# Editing a minibinder against alanine racemase

The target is alanine racemase from Ectothiorhodospiraceae.

Target sequence: MTRLARATVDLGALRHNLAVARQAAPSARVIAVLKANGYGHGLLQVAAALAQADAFAVSCMAEASRLRLAGYRHRIILLAGYFEPDELPLFDRYALDPVIHAEWQLAPLERSTLQRPLDVWLKVDTGMHRLGFPAGQVCEVYQRLRSMPSVASVRFMTHLARADNRRDPTTRMQLETFEAACQGLSGERSIANSAATLAWRQTHAQWVRPGIMLYGCSPFIDGLESPALWPVQTLEARLVAVNYHRRGDLIGYGGIYACPEAMPVGVVSVGYGDGYPRHAPSGTPLLVAGREVSLVGRVSMDMLSVDLRSAPNAQVGDLVVLWGESLPVGRVAEQCGTIAYELLCKLTSRVQFRYVNRPTNMRET

Starting binder, the first reference: MTYEEAFEKAEALIDSYEEENPELFEAYRKFLSGSDDFDDGDEEYAAVFSDKGPLDVLDEAGDIVEKALR

Predicted structure:
Amino acid sequence: MTRLARATVDLGALRHNLAVARQAAPSARVIAVLKANGYGHGLLQVAAALAQADAFAVSCMAEASRLRLAGYRHRIILLAGYFEPDELPLFDRYALDPVIHAEWQLAPLERSTLQRPLDVWLKVDTGMHRLGFPAGQVCEVYQRLRSMPSVASVRFMTHLARADNRRDPTTRMQLETFEAACQGLSGERSIANSAATLAWRQTHAQWVRPGIMLYGCSPFIDGLESPALWPVQTLEARLVAVNYHRRGDLIGYGGIYACPEAMPVGVVSVGYGDGYPRHAPSGTPLLVAGREVSLVGRVSMDMLSVDLRSAPNAQVGDLVVLWGESLPVGRVAEQCGTIAYELLCKLTSRVQFRYVNRPTNMRET
Amino acid sequence: MTYEEAFEKAEALIDSYEEENPELFEAYRKFLSGSDDFDDGDEEYAAVFSDKGPLDVLDEAGDIVEKALR
């Protein structure tokens, strides 16, 4: 018998969300972003559900290697390229595409003796200011890459910083910078992340790179839902106690919550040792037996407490949903002052993962 | 261990698993396809996720290569 904390991943929802991305960007091919172990969902399981994608993107050689060992033949793009020059033979052997984003990468690639030249992606910094060459250097770097025997082709990539805000002019400005930097240069382009895939048609180009939307979360900061997206992950546990407390009784570590009246308080078998955010404030929503309740007091390593006044019939053993279809992870993340990415990626090995394959319904791509 | 040696060892582990468990490898190939016809109530589906099943073997193979990358 193990703990009852369980994450259910709906592989059918992943397929549905991929179809949503294709419908939003019908003229583009889709790079499914699988980094960080499929955004915490399981790399190989997510890749199977997203097998209809045109390509995969990961963050490191270990992720790419696992995909190749599993038998995937997709184009695989490593979003940070190689971290060490001695990885270059693996790009050759396993047919992987490095993103070239920094000057130091050029000489090792130029000196390399590969069996097959690589398809590379030249990353342009258009304002995100994380990785990529300055716009003014793009032509020179492109010509150098094209001259290398180790390079078969050059594509272009940039990453949008504020596509999640539909009213912010930054996305248009980044697009203009990118277009100017690449003007007259041959090669396919990839610009759009999830938000731009859904909201910025002019960024679609030849390739879109949906990440978070595939995992069923809205990419937008303005609180607007993306009702076409299906939630993928459900985190659930059980009530292990129902206790009746009096007015003024202090709940949990530090006594940070005082009961305002006599009330039932539930104890739930999930805590920050499972990856639930310790800093979640009192008032953070959960569902107990399908009813919305509030977190009370500080989350413990293994357990948290909930106000059961709105679920007066709750019993030990009742299902508790921490996030899922009826309680979006984005709502929980907002209450915790974070984003859905962080909550999904931080579940620990103590959470048991279960994979379901929800049948395709009438929604089509 | 070189990267090439690590990949050969990882591939040999997977090949050995397939030889010993051809039906489980066939179930895994259905899983790879992403088919929604692969019902999560099926014994084949459950076998893919079983202890020491195909996914565990692939994790072990990936670990061999990941150690060599360090």

No experiment stands behind these structures or binding outcomes; all are computed predictions.

## The target's helical face and the strand at Y355

How does F7Y+D59S change binding to the target?

Prediction: It leaves binding about as it is, and the reference stays. Binder Y7 still rests on target L69 and Y94, but gives up F7's contacts with S65 and L90. Binder S59 keeps the hydrogen bond to target R66, plausibly because the backbone makes it. Elsewhere, hydrogen bonds to target T360 and N357 disappear at little apparent cost.

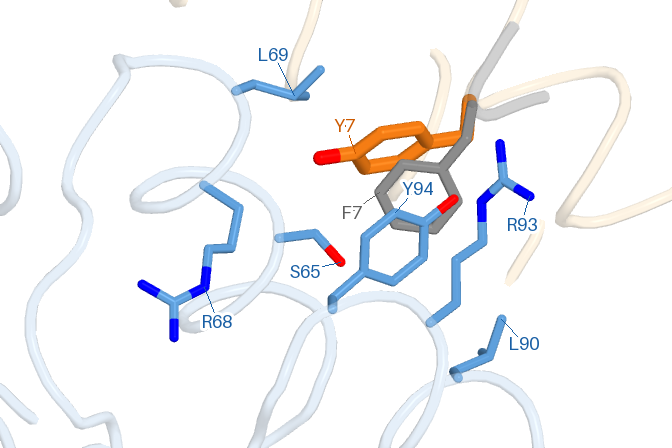
F7Y near target S65, L69, L90 and Y94, with the old side chain gray, the new one orange and target residues blue. Throughout, dashed lines are the polar contacts of just the one model drawn; only those that persist from model to model count as bonds in the text.

Will F7M+Y45V+F49M+D63W let the binder engage the target more strongly?

Prediction: No, far less strongly, so the edits are dropped. Binder Y45 lies against target Y355 and N357 and hydrogen-bonds to the Y355 backbone, whereas V45 makes no lasting contact. Binder W63 forfeits the salt bridge to target R66, while the methionines retain much of the old packing. The losses at 45 and 63 are likely causes, though neither is isolated.

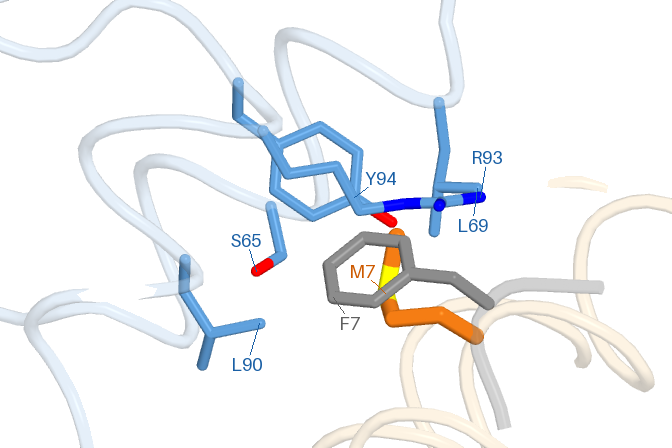
F7M beside target S65, L69, L90 and Y94.

Does the F38L+V65M mutant bind less or more avidly than the reference?

Prediction: About equally avidly, and neither edit is kept. Binder L38 preserves the backbone hydrogen bond to target N357, which needs no aromatic ring. Binder M65 settles against target S65, which the shorter valine only grazes, without an evident net benefit.

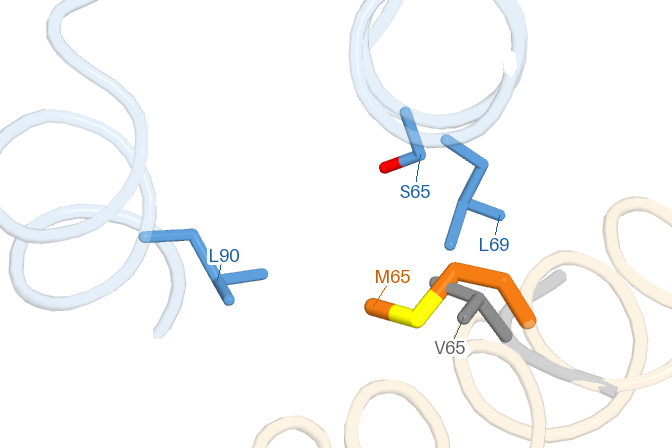
The binder's V65M with target S65, L69 and L90.

How does Y45I+F49I stack up against the reference on binding?

Prediction: Far behind it, so the reference stands. Binder I45 loses the tyrosine's hold on target Y355 and N357, and I49 reaches target Y355 but no longer Q45. Binder D36 also loses its hydrogen bond to target T360. As with the valine mutant, the result suggests that smaller, branched side chains cannot cover the surface these rings span.

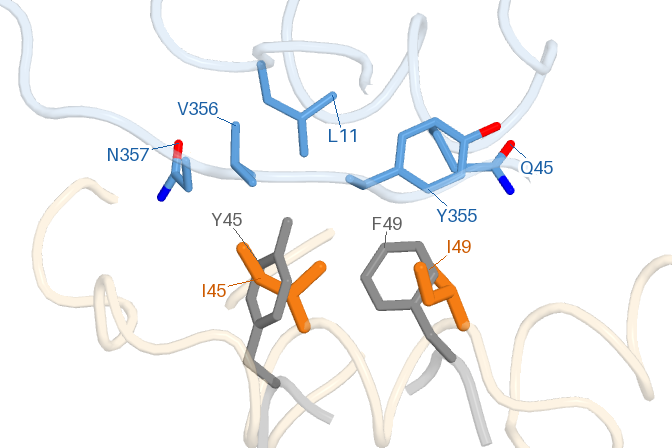
Y45I+F49I facing target L11, Q45, Y355 and N357.

## Around target R15, A48 and Y72

What impact does G34Y+E66I have on binding strength?

Prediction: Binding strength decreases sharply, and the mutant is discarded. Binder Y34 trades glycine's backbone hydrogen bond to target R15 for packing against R15 and A49. Binder I66 still touches target A62 but cannot form the salt bridge to target R66. Other hydrogen bonds to target R66, N357 and T360 vanish too. Either the lost charge pair or a loop strained by replacing glycine could be responsible.

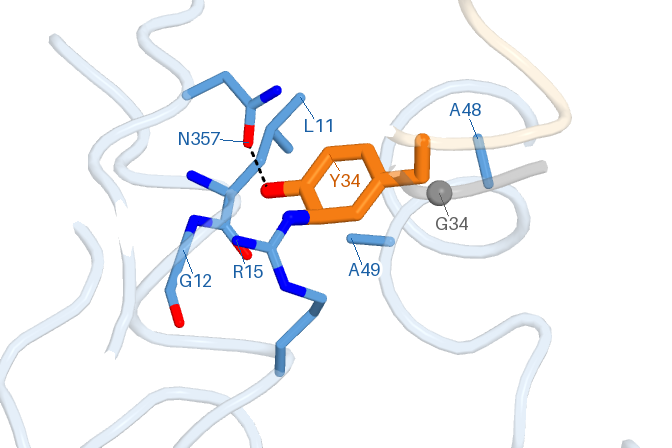
G34Y near target R15, A48 and A49.

What does F31N+F49Y do to binding?

Prediction: It erodes binding, so neither edit goes forward. Binder F31 sits against target L11 and A48, whereas N31 merely brushes A48. Binder Y49 keeps the contacts with target Q45 and Y355. Lost nonpolar packing may explain the decline, although the added hydroxyl at 49 could also matter.

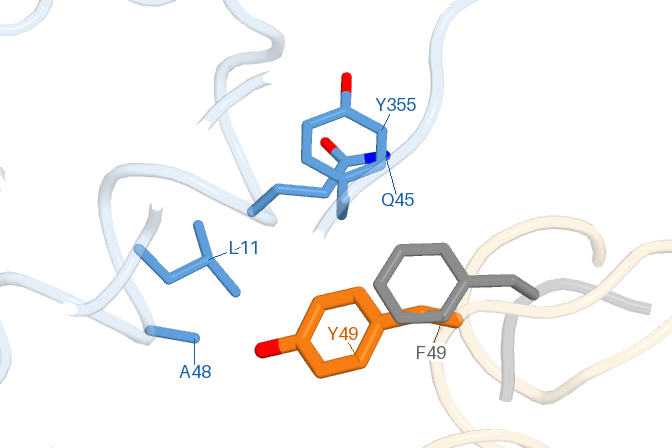
F49Y among target L11, Q45, A48 and Y355.

Will I14Q+F31D give the binder a stronger grip?

Prediction: No, a much weaker one, and the reference is unchanged. Binder I14 normally meets target L69, and F31 meets target L11 and A48. The mutant cannot be placed reliably on the target, so its contacts are unknown. Polar and charged replacements probably suit these greasy surfaces poorly, and might also unsettle the binder's fold.

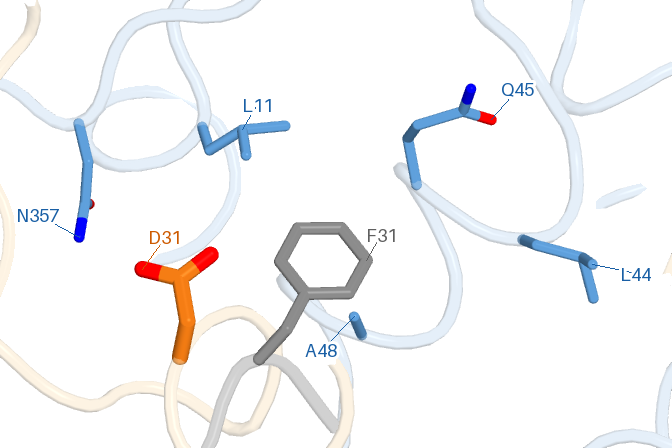
F31D shown with target L11, L44, Q45 and A48.

Is L32R+L55W a less or more avid binder than the reference?

Prediction: More avid, and it becomes the reference. Binder R32 keeps leucine's contact with target Y72, adds G71 and hydrogen-bonds to the A70 backbone. Arginine seems well suited here, with a long stem for packing and a tip that donates hydrogen bonds. Binder W55 covers target L44 and Q45, as leucine does. Binder V65 now presses on target L69, while the hydrogen bond to target T360 is lost. Either edit could supply the gain.

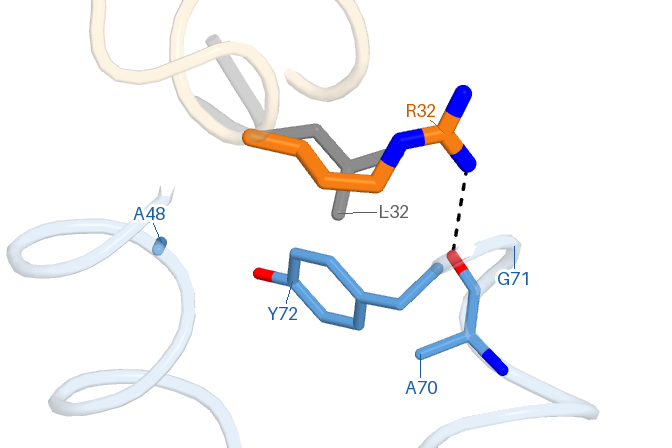
L32R beside target A70, G71 and Y72.

Where does F7K+D36Y stand against this reference on binding?

Prediction: Behind it, so both edits are dropped. Binder D36 hardly reaches the target, while Y36 leans on target R15 and A49 and hydrogen-bonds to the A48 and A49 backbone. Binder Y3 also gains a hydrogen bond to target Y94. However, binder K7 keeps only target Y94 and loses L69. Putting a charge on this hydrophobic patch may outweigh the added contacts.

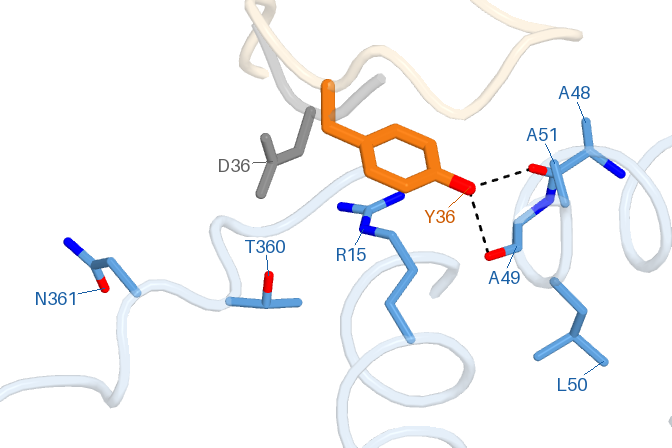
D36Y near target R15, A48, A49 and T360.

## Target L44, V356 and the binder's charged surface

How is binding strength affected by D40E+W55F?

Prediction: It increases, and both edits join the reference. Binder E40 keeps target V356 but loses the packing and hydrogen bond with N357. Binder F55 meets target L44 and Q45 just as tryptophan does, and F7 regains target S65. The contacts do not readily explain the gain; the smaller ring may simply fit better.

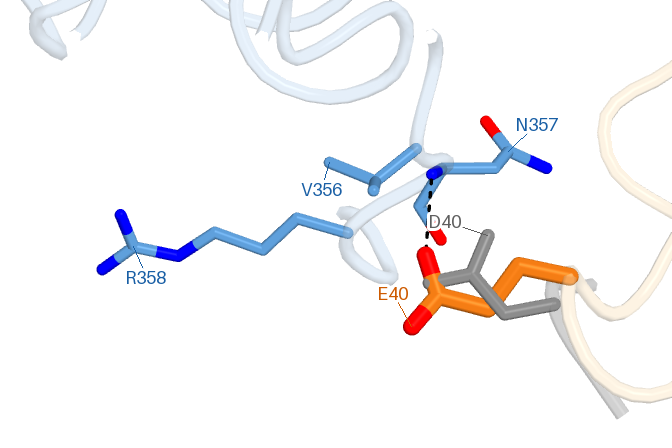
D40E alongside target V356, N357 and R358.

How does S35E+D36E+Y45F+D59E alter binding?

Prediction: It leaves binding much the same, and the reference holds. Binder F45 loses the hydrogen bond to the target Y355 backbone but adds packing against L11 and Y355, suggesting that the hydroxyl is dispensable. Binder E59 and D37 gain salt bridges to target R66 and R15, respectively, while binder E35 and E36 make little or no contact and F7 loses target S65. The new charge pairs may barely repay the cost of shedding water.

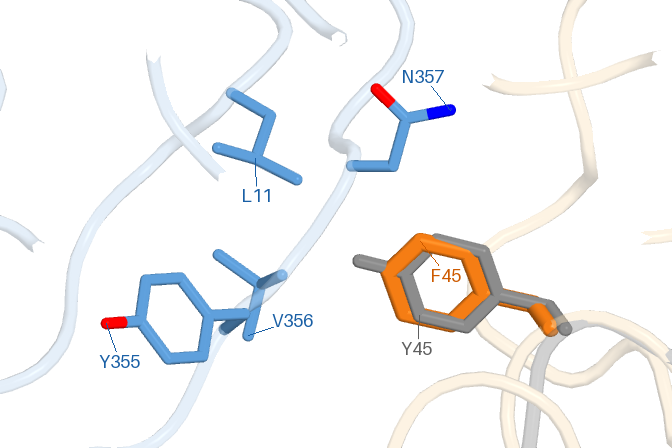
Y45F against target L11, Y355, V356 and N357.

Will D56K+K67E make the binder hold the target more strongly?

Prediction: No, about as strongly, so the edits are not retained. Neither binder position has a stable target contact before or after its charge is reversed, which probably explains the indifference.

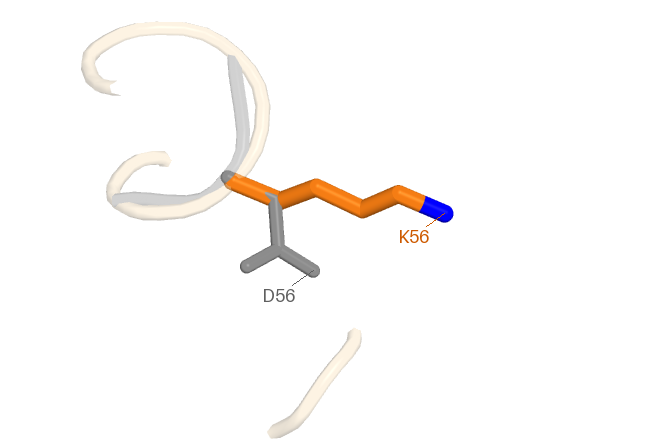
D56K, with no target residue near enough to be drawn.

## The patches at target L69 and L11

Does F7W+D37L bind the target less or more avidly than the reference?

Prediction: About equally avidly, and the reference remains. Binder W7 keeps target S65, L69 and Y94, and its larger ring also reaches R68. Binder L37 touches target R15, where aspartate has no lasting partner. Broader contact alone seems insufficient.

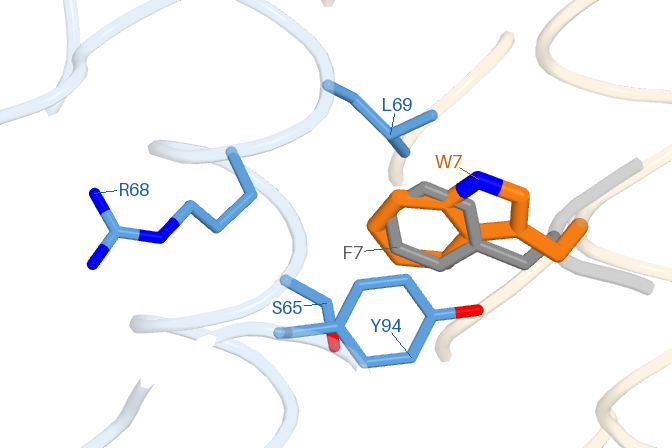
F7W with target S65, R68, L69 and Y94.

How does F7W+A10G+D37L+Y45F compare with the reference on binding?

Prediction: It comes out ahead, and all its edits are kept. Binder W7 again reaches target R68, and F45 again exchanges a hydrogen bond for packing against target L11 and Y355. Binder G10 largely withdraws from target L69, and L37 makes no persistent contact.

Elsewhere, binder E4 gains a salt bridge to target R93, G34 a backbone hydrogen bond to target Q52, and F38 contact with target L11. Binder F31 leaves target L11 and A48, and E40 leaves target V356. Only A10G+Y45F separates this mutant from the previous one, and Y45F also appears in an earlier neutral mutant. The edits may therefore work together to reseat the binder, with no single one demonstrably responsible.

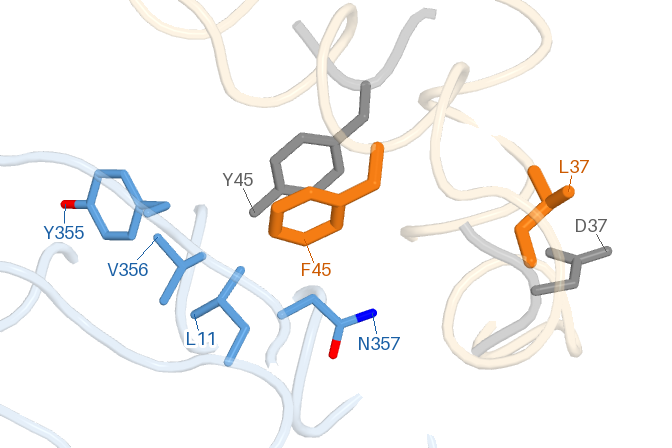
Y45F+D37L with target L11, Y355, V356 and N357.

## The whole interface

The best design carries F7W+A10G+L32R+D37L+D40E+Y45F+L55F. It is predicted to bind far better than the starting binder, with a confidently modelled interface.

Final sequence: MTYEEAWEKGEALIDSYEEENPELFEAYRKFRSGSDLFDEGDEEFAAVFSDKGPFDVLDEAGDIVEKALR

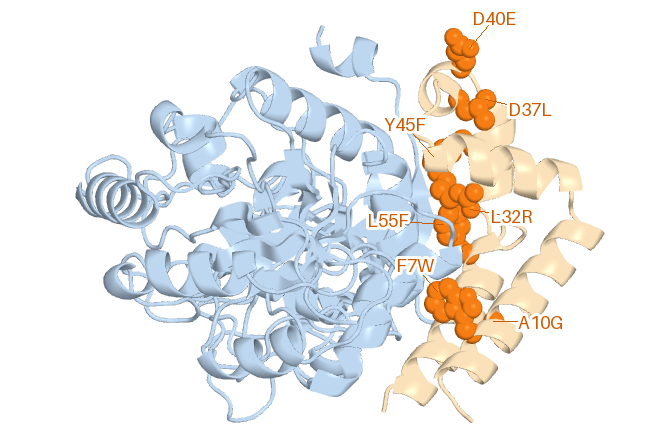
The final complex, with the target pale blue, the binder pale orange and side chains that differ from the start as orange spheres.

The predictions favor aromatic side chains on the target's hydrophobic patches. At binder 7, phenylalanine, tyrosine or tryptophan covers target L69 and Y94. Rings at binder 45 and 49 cover the region around target Y355, with no apparent need for a hydroxyl. Phenylalanine at binder 55 suits target L44 and Q45.

Around these anchors, the favored designs have binder R32 reaching the target A70 backbone, and acidic binder D63 and E66 pairing with target R66. They also keep glycine at binder 34 and hydrophobic residues at 14 and 31, although F31 ends up without a steady target contact.

The predictions argue against small branched residues at binder 45 and 49, lysine at 7, polar residues at 14 and 31, bulk at 34, and removing the acids at 63 and 66. Because every mutant combines edits, each of these preferences remains an inference.